Designing a minibinder for a STAS/SEC14 domain-containing protein

How can a helical binder cover a surface where methionine, leucine and valine side chains lie among polar loops and charged helices? Burying nonpolar groups is favorable, but polar groups that lose their water need new partners, and every side chain has to fit. This is the problem posed by a site on a STAS/SEC14 domain-containing protein from Alteromonadaceae.

Target sequence: MKIFSNPNAKLKSKYGQYQIAVLGSIVGVSAEGMADAAAIERYARDMMDVINSFDGDRWAFLGFLHGSALLTKAGEAELQRSIEWRAKHGMKLGALVIGDTTVQPIVRAQFQRIYDKAGLELGIFTNEEDAIEWLNEKGFES

Starting binder sequence: MSEFEKILREAAKEALKIPEEKIPEFMEDLLDDEKIILISKYLVKKYGEEKAEEILEELIEEHLEMREASRQ

This is the structural model for those sequences.
């Protein structure tokens, strides 16, 4: 995916990886593998740095989840705190692209709980084109 | 052996066809994303989404704790 040709932040470990990139009013993340609390905490700090350097007052999240994409209970709690912070710092909604290799019923439930508690709209898609079209309809552009 | 560990051994044998003699090696490296995906699909089919999530969260947390202890 070309949005990640020049990422703003990235991490690669033997269990998972992520990349963060900004394109217009969309903050994109590509994440692969399982995430525990420590991994989410590191990711949350990188996201905070990216968002704090962002010169916009509203943005939308576009996430690409590869591999299992499972959150531990503690990881879900850490992500919940991060997304609540993001909602206070310009995030208006999120789109998730979930691949065939994710544990889709569980991952869908985990992320839906998080977005519901944060008061944010979440759209879940199986391809990038549908997710981007939805974000454009909501007023966000790359 | 915990009940969650017994369920994981069952999943390895039934869903992944892991030979009995290879089970200890399989259990040591549970944090393999491909293994987790296959185990998860089996658990969801057999126990439903809610129970499968509980089992997976416990197994992953347990193995992360064991790995952290061995690094210290």
């Amino acid at each position: 995916m070309k949005i990640f040709s020049n990422p703003n932040a990235k991490l690669k470990s033997k269990y998972g990886q992520y990349q963060i990139a900004v394109l217009g009013s969309i903050v994109g993340v590509s994440a692969e593998g399982m995430a525990d609390a420590a991994a989410i905490e590191r990711y949350a700090r990188d996201m905070m740095d990216v968002i704090n350097s962002f010169d916009g007052d509203r943005w939308a999240f576009l996430g690409f989840l590869h591999g299992s994409a499972l959150l531990t209970k503690a990881g879900e709690a850490e992500l919940q705190r991060s997304i609540e912070w993001r909602a206070k710092h310009g995030m208006k909604l999120g789109a998730l692209v979930i691949g065939d290799t994710t544990v889709q019923p569980i991952v869908r439930a985990q992320f839906q709980r998080i977005y519901d508690k944060a008061g944010l709209e979440l759209g879940i898609f199986t391809n990038e084109e549908d997710a981007i079209e939805w974000l454009n309809e909501k007023g966000f552009e790359s | 052996m915990s009940e969650f560990e017994k369920i994981l051994r069952e999943a390895a044998k039934e869903a992944l066809k892991i030979p009995e003699e290879k089970i200890p090696e399989f259990m040591e490296d549970l944090l393999d994303d491909e293994k987790i995906i296959l185990i998860s699909k089996y658990l969801v089919k057999k126990y439903g989404e809610e129970k499968a999530e509980e089992i997976l969260e416990e197994l992953i947390e347990e193995h992360l704790e064991m790995r952290e202890a061995s690094r210290q």

All structures and binding effects here are computed, not measured. The 72-residue binder meets the target mainly through helices 3 and 4. Each mutant carries replacements in the binder and is compared with the baseline, the best design so far.

Binder Ile60, in helix 4, rests against target Met34 and Thr72. What does I60R do?

Prediction: The mutant scores far below the baseline and has no reliable pose. Arginine probably brings a charge into a largely nonpolar spot with nothing to balance it.

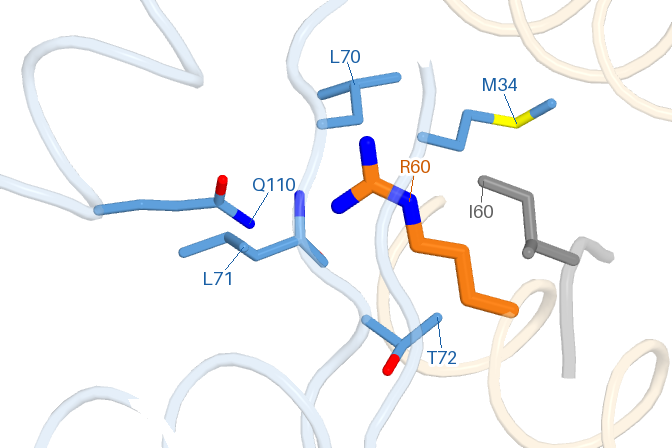
I60R laid onto the baseline pose near target Met34, Leu70 and Thr72, with the old side chain gray, the new one orange and target residues blue. Each close-up shows one of several predicted models, with close polar atoms joined by dashes; a bond that most other predictions lack is treated as absent in the text.

Binder Arg67 lies against target Tyr15 and hydrogen-bonds to it, close to the like charge of target Lys14. How does R67K compare?

Prediction: The two score about the same, and the baseline stays. Lysine only grazes Tyr15, which suggests that the hydrogen bond contributes little overall.

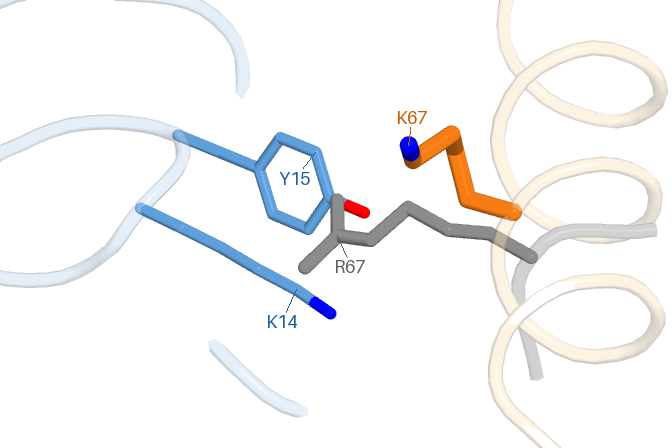
R67K with target Lys14 and Tyr15.

In helix 3, binder Ile36 contacts target Met34. What follows from I36Y?

Prediction: The mutant underperforms in silico, and its placement is uncertain. A rigid ring with a polar tip may suit the methionine less well than compact isoleucine does.

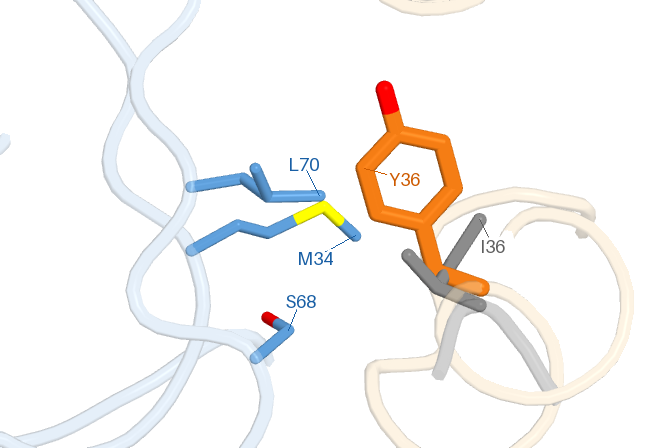
I36Y with target Met34, Ser68 and Leu70.

Binder Ala52 just brushes target Ile106. What is the effect of A52D?

Prediction: It is predicted to diminish binding sharply, and no dependable pose emerges. A carboxylate beside isoleucine would likely lose water without gaining a partner. Aspartate also favors a helix less than alanine does.

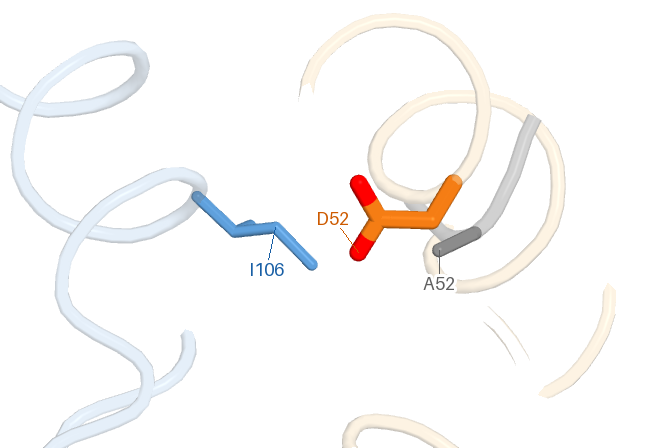
A52D laid onto the baseline pose beside target Ile106.

Binder Ile60 touches target Met34 and Thr72, binder His63 has no lasting contact, and binder Arg67 bonds to target Tyr15. How do I60M, H63F and R67K fare together?

Prediction: The calculation finds little difference, so none is kept. Met60 additionally reaches target Leu70, Phe63 finds no steady partner, and Lys67 skims Tyr15. The set seems tolerated, though its effects could offset one another.

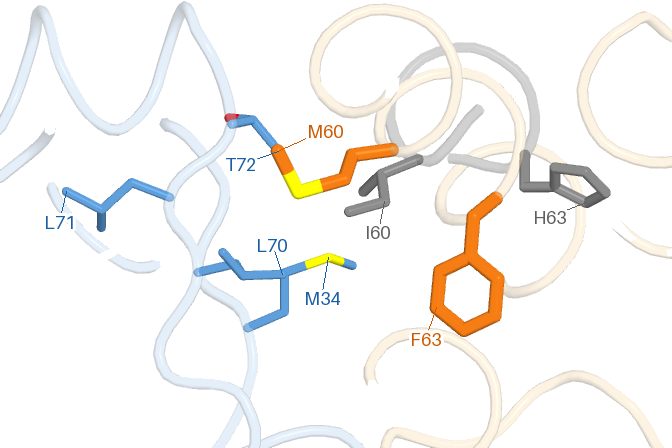
I60M and H63F with target Met34, Leu70, Leu71 and Thr72.

Binder Leu64, in helix 4, leans on target Asp36. What happens with L64F?

Prediction: This mutant scores far above the baseline and takes its place. The ring meets target Met34, Ala35 and Thr72 as well as Asp36. Binder Ile60 now reaches target Leu70 and Leu71, and binder His63 touches Met34. The broad ring probably fills space that leucine leaves open, seating the helix more closely.

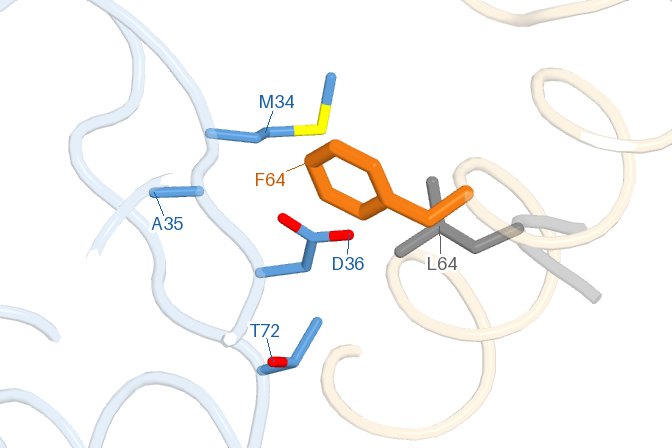
L64F with target Met34, Ala35, Asp36 and Thr72.

With Phe64 in place, binder Leu56 makes only light contact with target Leu70 and Ile106. How does L56Y perform?

Prediction: The calculation strongly disfavors it and cannot place the binder with confidence. Light contact need not mean spare room: tyrosine may be too large here, or its hydroxyl may be stranded among nonpolar groups.

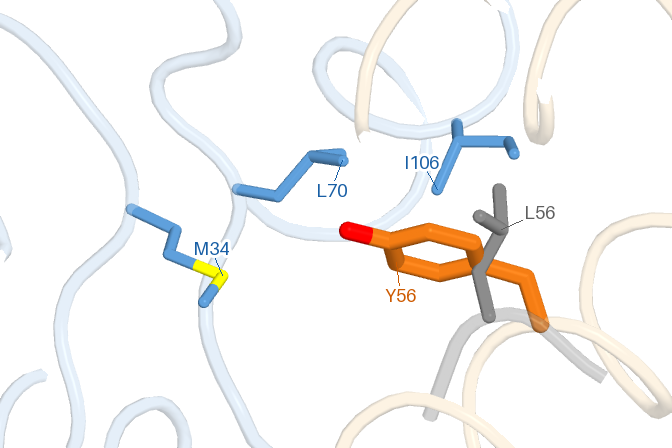
L56Y with target Met34, Leu70 and Ile106.

Binder Ser40, in helix 3, sits against target Val103. What does S40I change?

Prediction: The mutant falls far below the baseline in silico. Isoleucine keeps Val103 and adds target Leu70, while binder Glu57 forms a salt bridge with target Arg113. These gains do not explain the result, but a bulkier, branched side chain may disturb the seating of helix 3.

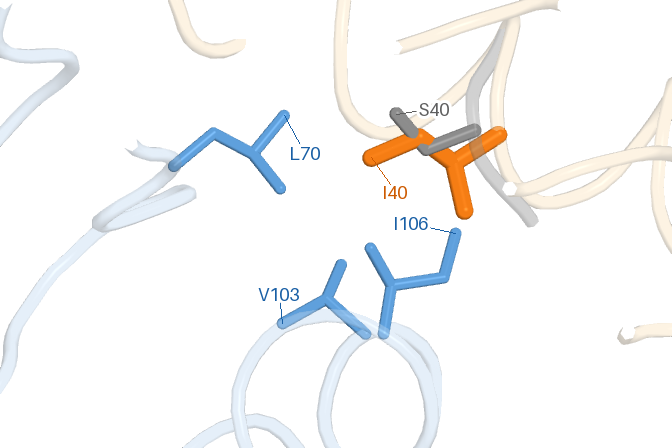
S40I with target Leu70, Val103 and Ile106.

Binder Glu53 touches target Ile106 and forms a salt bridge with target Arg113, though it also lies near negatively charged target Glu76. What is the net effect of E53Q?

Prediction: It is predicted to diminish binding. Glutamine stays on Ile106 but loses both charge interactions, suggesting that the attraction to Arg113 outweighs the repulsion from Glu76.

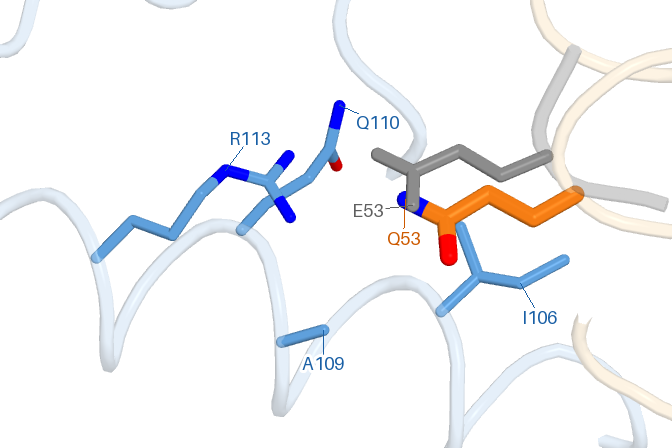
E53Q with target Ile106, Gln110 and Arg113.

Binder Ile37 nestles against the target loop residues Gly67, Ser68 and Thr101. How does I37D fare?

Prediction: It underperforms badly in silico. Aspartate trades that packing for hydrogen bonds to target Thr102. Binder Glu57 gains polar contacts with target Gln110 and Arg113, while binder His63 leaves target Met34. The new bonds probably cannot repay the lost packing and the cost of stripping water from a carboxylate.

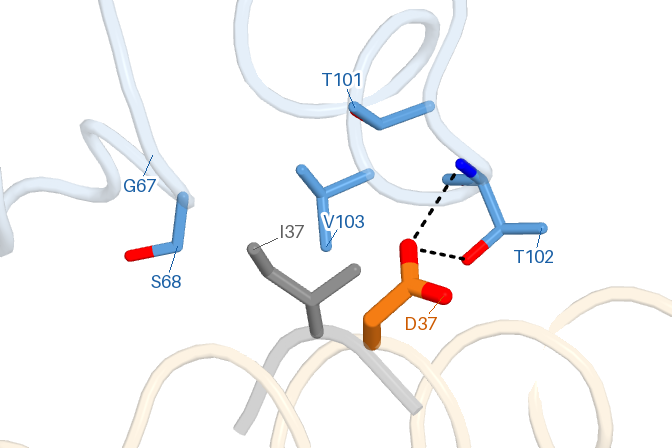
I37D with target Gly67, Ser68, Thr101 and Thr102.

Binder Ser40 contacts target Val103, binder Lys41 hydrogen-bonds to the backbone of target Asp100, and binder Glu49 rests on target Pro105. What comes of combining S40H, K41R and E49Q?

Prediction: The mutant scores well below the baseline. His40 bonds to target Thr102 and meets Val103 and Ile106, but Arg41 only grazes Thr102 and Gln49 has no steady contact. The bridge from binder Glu53 to target Arg113 also disappears. These losses may outweigh the gains, though no one replacement can be blamed.

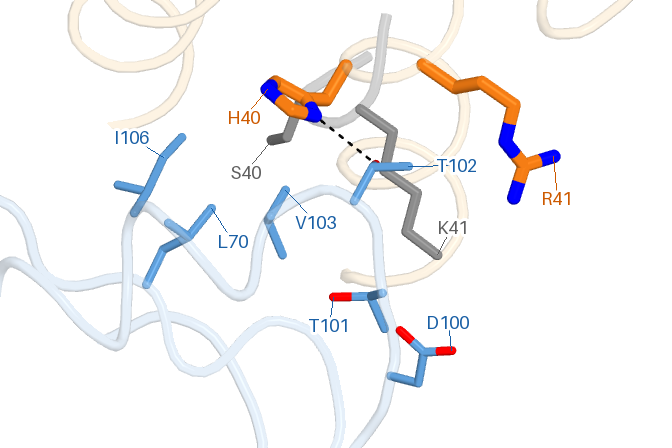
S40H and K41R with target Asp100, Thr102, Val103 and Ile106.

Binder Ser40 touches target Val103, and binder Ile60 touches target Met34, Leu70, Leu71 and Thr72. Binder Arg67 has no steady partner in this baseline. What do S40A, I60M and R67M do together?

Prediction: They are predicted to boost binding, and all three join Phe64 in the new baseline. Ala40 and Met60 keep their predecessors' partners, and Met67 settles on target Tyr15. Binder Glu57 gains contact with Thr72 and a hydrogen bond to the backbone of target Lys73. Helix-friendly alanine and adaptable, nonpolar methionines may improve the fit, but the credit cannot be divided.

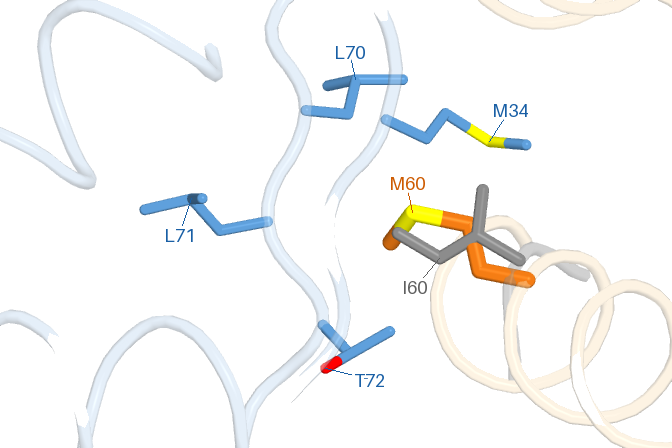
I60M with target Met34, Leu70, Leu71 and Thr72.

Binder Ala40 faces target Val103, binder Glu53 pairs with target Arg113, and binder Glu57 contacts target Thr72 and Lys73. How does a mutant with A40H, E53Q and E57A compare?

Prediction: It is heavily disfavored by the calculation, with no trustworthy pose. E53Q is unfavorable alone on the previous baseline. Crowding at position 40 and the loss of the Glu57 side chain may add to that.

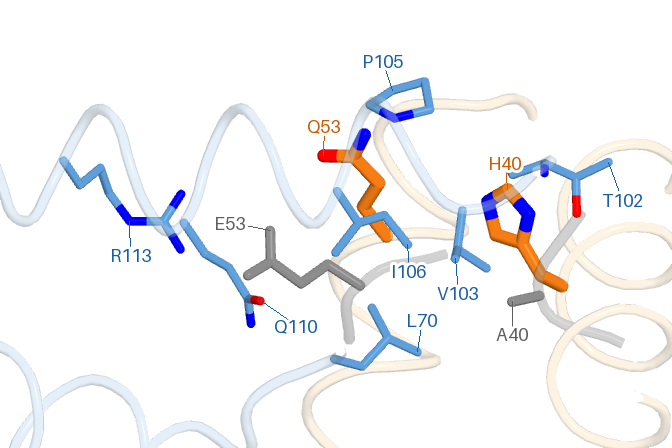
E53Q and A40H with target Val103, Ile106 and Arg113.

Binder Asp33 hydrogen-bonds to target Ser68, including its backbone. Binder Lys41 and Glu57 bond to the backbone at target Asp100 and Lys73, respectively. What results from D33E, K41L and E57M?

Prediction: The mutant scores far lower, and its pose is unresolved. Leucine and methionine side chains cannot reproduce those hydrogen bonds, but this combination does not isolate a cause.

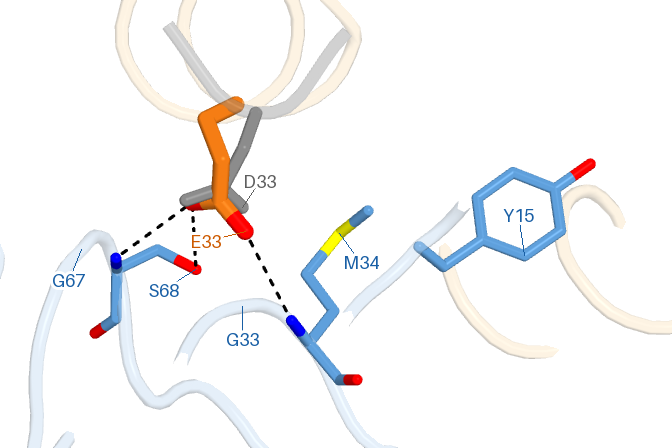
D33E with target Gly33, Met34, Gly67 and Ser68.

What about D33E alone, which lengthens the binder side chain bonded to target Ser68 by one methylene group?

Prediction: This too is predicted to diminish binding greatly. Glutamate keeps the Ser68 bonds and touches target Gly67. However, binder Ile37 loses target Thr101, and binder Glu57 loses its Thr72 contact and Lys73 backbone bond while nearing target Glu76. Keeping the Ser68 bonds with a longer side chain may nudge the binder out of register.

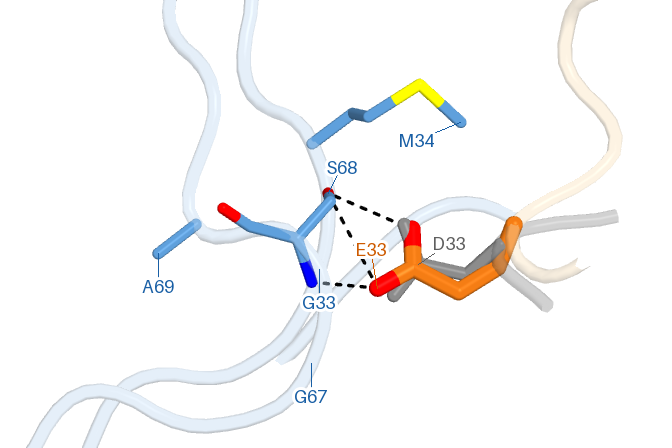
D33E with target Gly67, Ser68 and Ala69.

Binder Asp33 holds target Ser68, binder Glu57 meets target Thr72 and Lys73, and binder Arg71 has no regular partner. What is expected of D33H, E57N and R71I?

Prediction: The mutant underperforms by a wide margin in silico, and the pose shifts. His33 makes no steady contact, Asn57 retains Lys73, and Ile71 brushes target Ala31 and Tyr43. New hydrogen bonds form elsewhere, but binder Ile36, Met60 and His63 all leave target Met34. Losing that packing and the Asp33 bonds plausibly accounts for the drop.

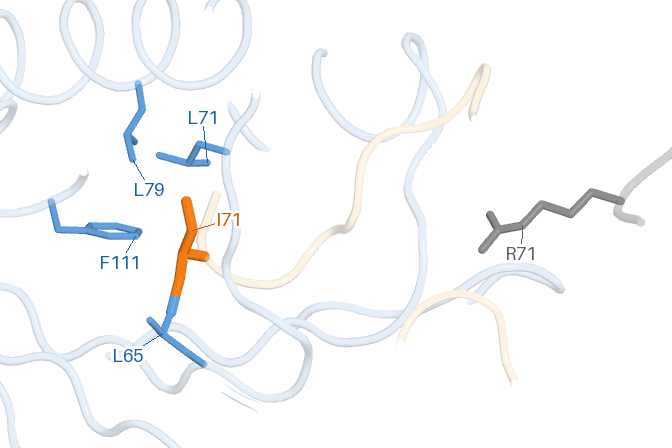
R71I, with the old binder laid onto the new pose, and target Leu65, Leu71, Leu79 and Phe111.

Binder Ala40 presents just a methyl group to target Val103. How does A40Y fare?

Prediction: The calculation strongly disfavors it. Tyrosine spreads over target Thr102, Val103 and Ile106, but binder Ile37 loses target Gly67, binder Lys41 loses target Asp100, and binder Val44 loses Ile106. The ring appears to wedge helix 3 away, consistent with the other bulky residues tried here.

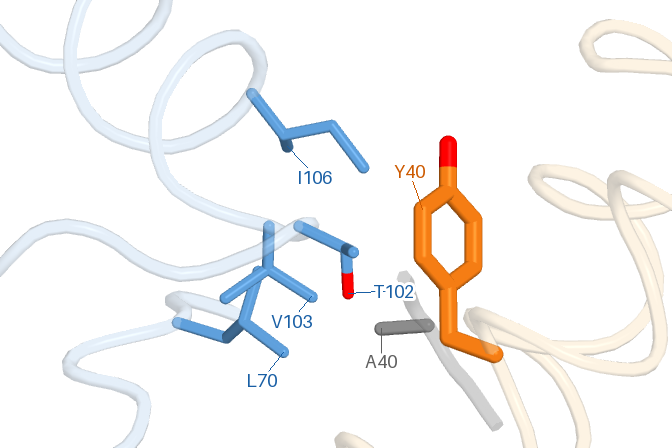
A40Y with target Thr102, Val103 and Ile106.

Binder Met60 lies among target Met34, Leu70, Leu71 and Thr72. What does M60F do?

Prediction: It scores far below the baseline. Phenylalanine misses Leu71, while binder His63 loses Met34, binder Phe64 loses target Ala35, and binder Lys41 loses its bond to target Asp100. This spot seems to accept isoleucine or methionine more readily than a rigid ring.

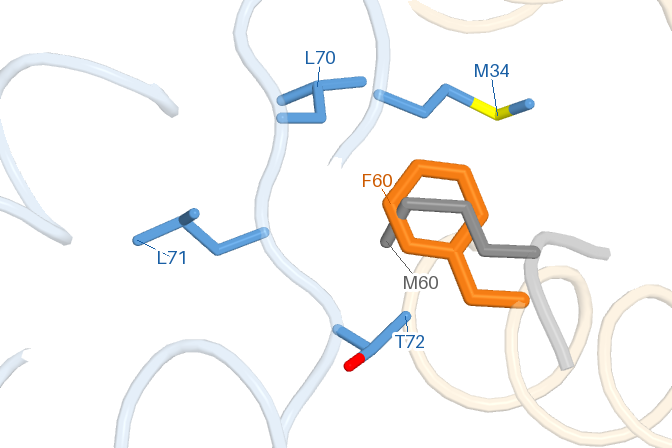
M60F with target Met34, Leu70, Leu71 and Thr72.

Binder Ile36 contacts target Met34, binder Ala40 contacts target Val103, and binder Leu56 skims target Leu70 and Ile106. How do I36A, A40E and L56F perform together?

Prediction: They are predicted to diminish binding severely, and no convincing pose is found. Reduced packing at 36, a buried charge at 40 and crowding at 56 could each contribute.

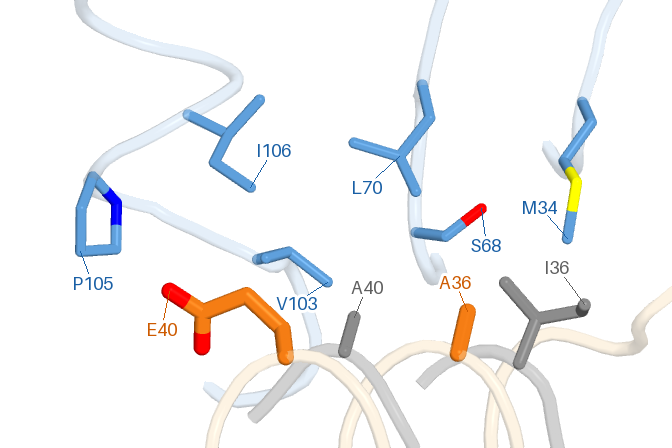
A40E and I36A with target Met34, Leu70, Val103 and Ile106.

The best design overall carries S40A, I60M, L64F and R67M. It scores far above the starting binder, and its interface is predicted with confidence.

Final binder sequence: MSEFEKILREAAKEALKIPEEKIPEFMEDLLDDEKIILIAKYLVKKYGEEKAEEILEELMEEHFEMMEASRQ

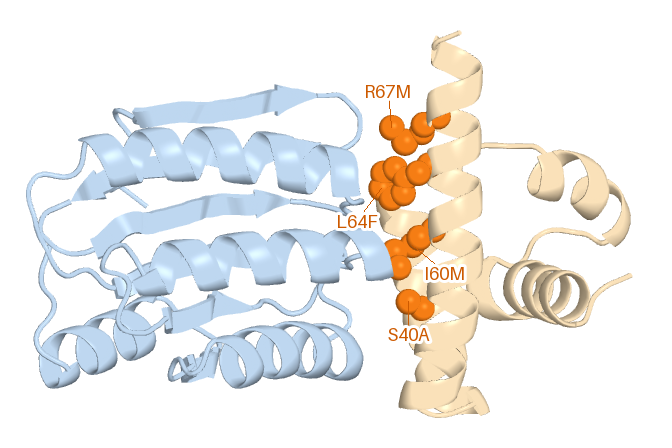
The whole final complex, with the target pale blue, the binder pale orange and the side chains that differ from the start as orange spheres.

What does this target want from a binder? The predictions favor close nonpolar packing around target Met34 and Leu70 to Thr72. The clearest gain comes from phenylalanine at binder position 64, supported by methionine or isoleucine at 60 and isoleucine at 36. Binder Ile37 covers the neighboring loops, and position 40 is best kept small against target Val103. Methionine at 67 lies on target Tyr15, though its separate benefit is untested.

Among polar contacts, the predictions favor the short reach of binder Asp33 to target Ser68 and the charge of binder Glu53 opposite target Arg113. Binder Lys41 and Glu57 also bond to the target's backbone, but neither is tested alone.

The calculations disfavor bulk at binder position 40, tyrosine at 36 or 56, phenylalanine or arginine at 60, and aspartate at 37 or 52. Added contacts at one position often fail to help, especially when neighboring residues lose theirs.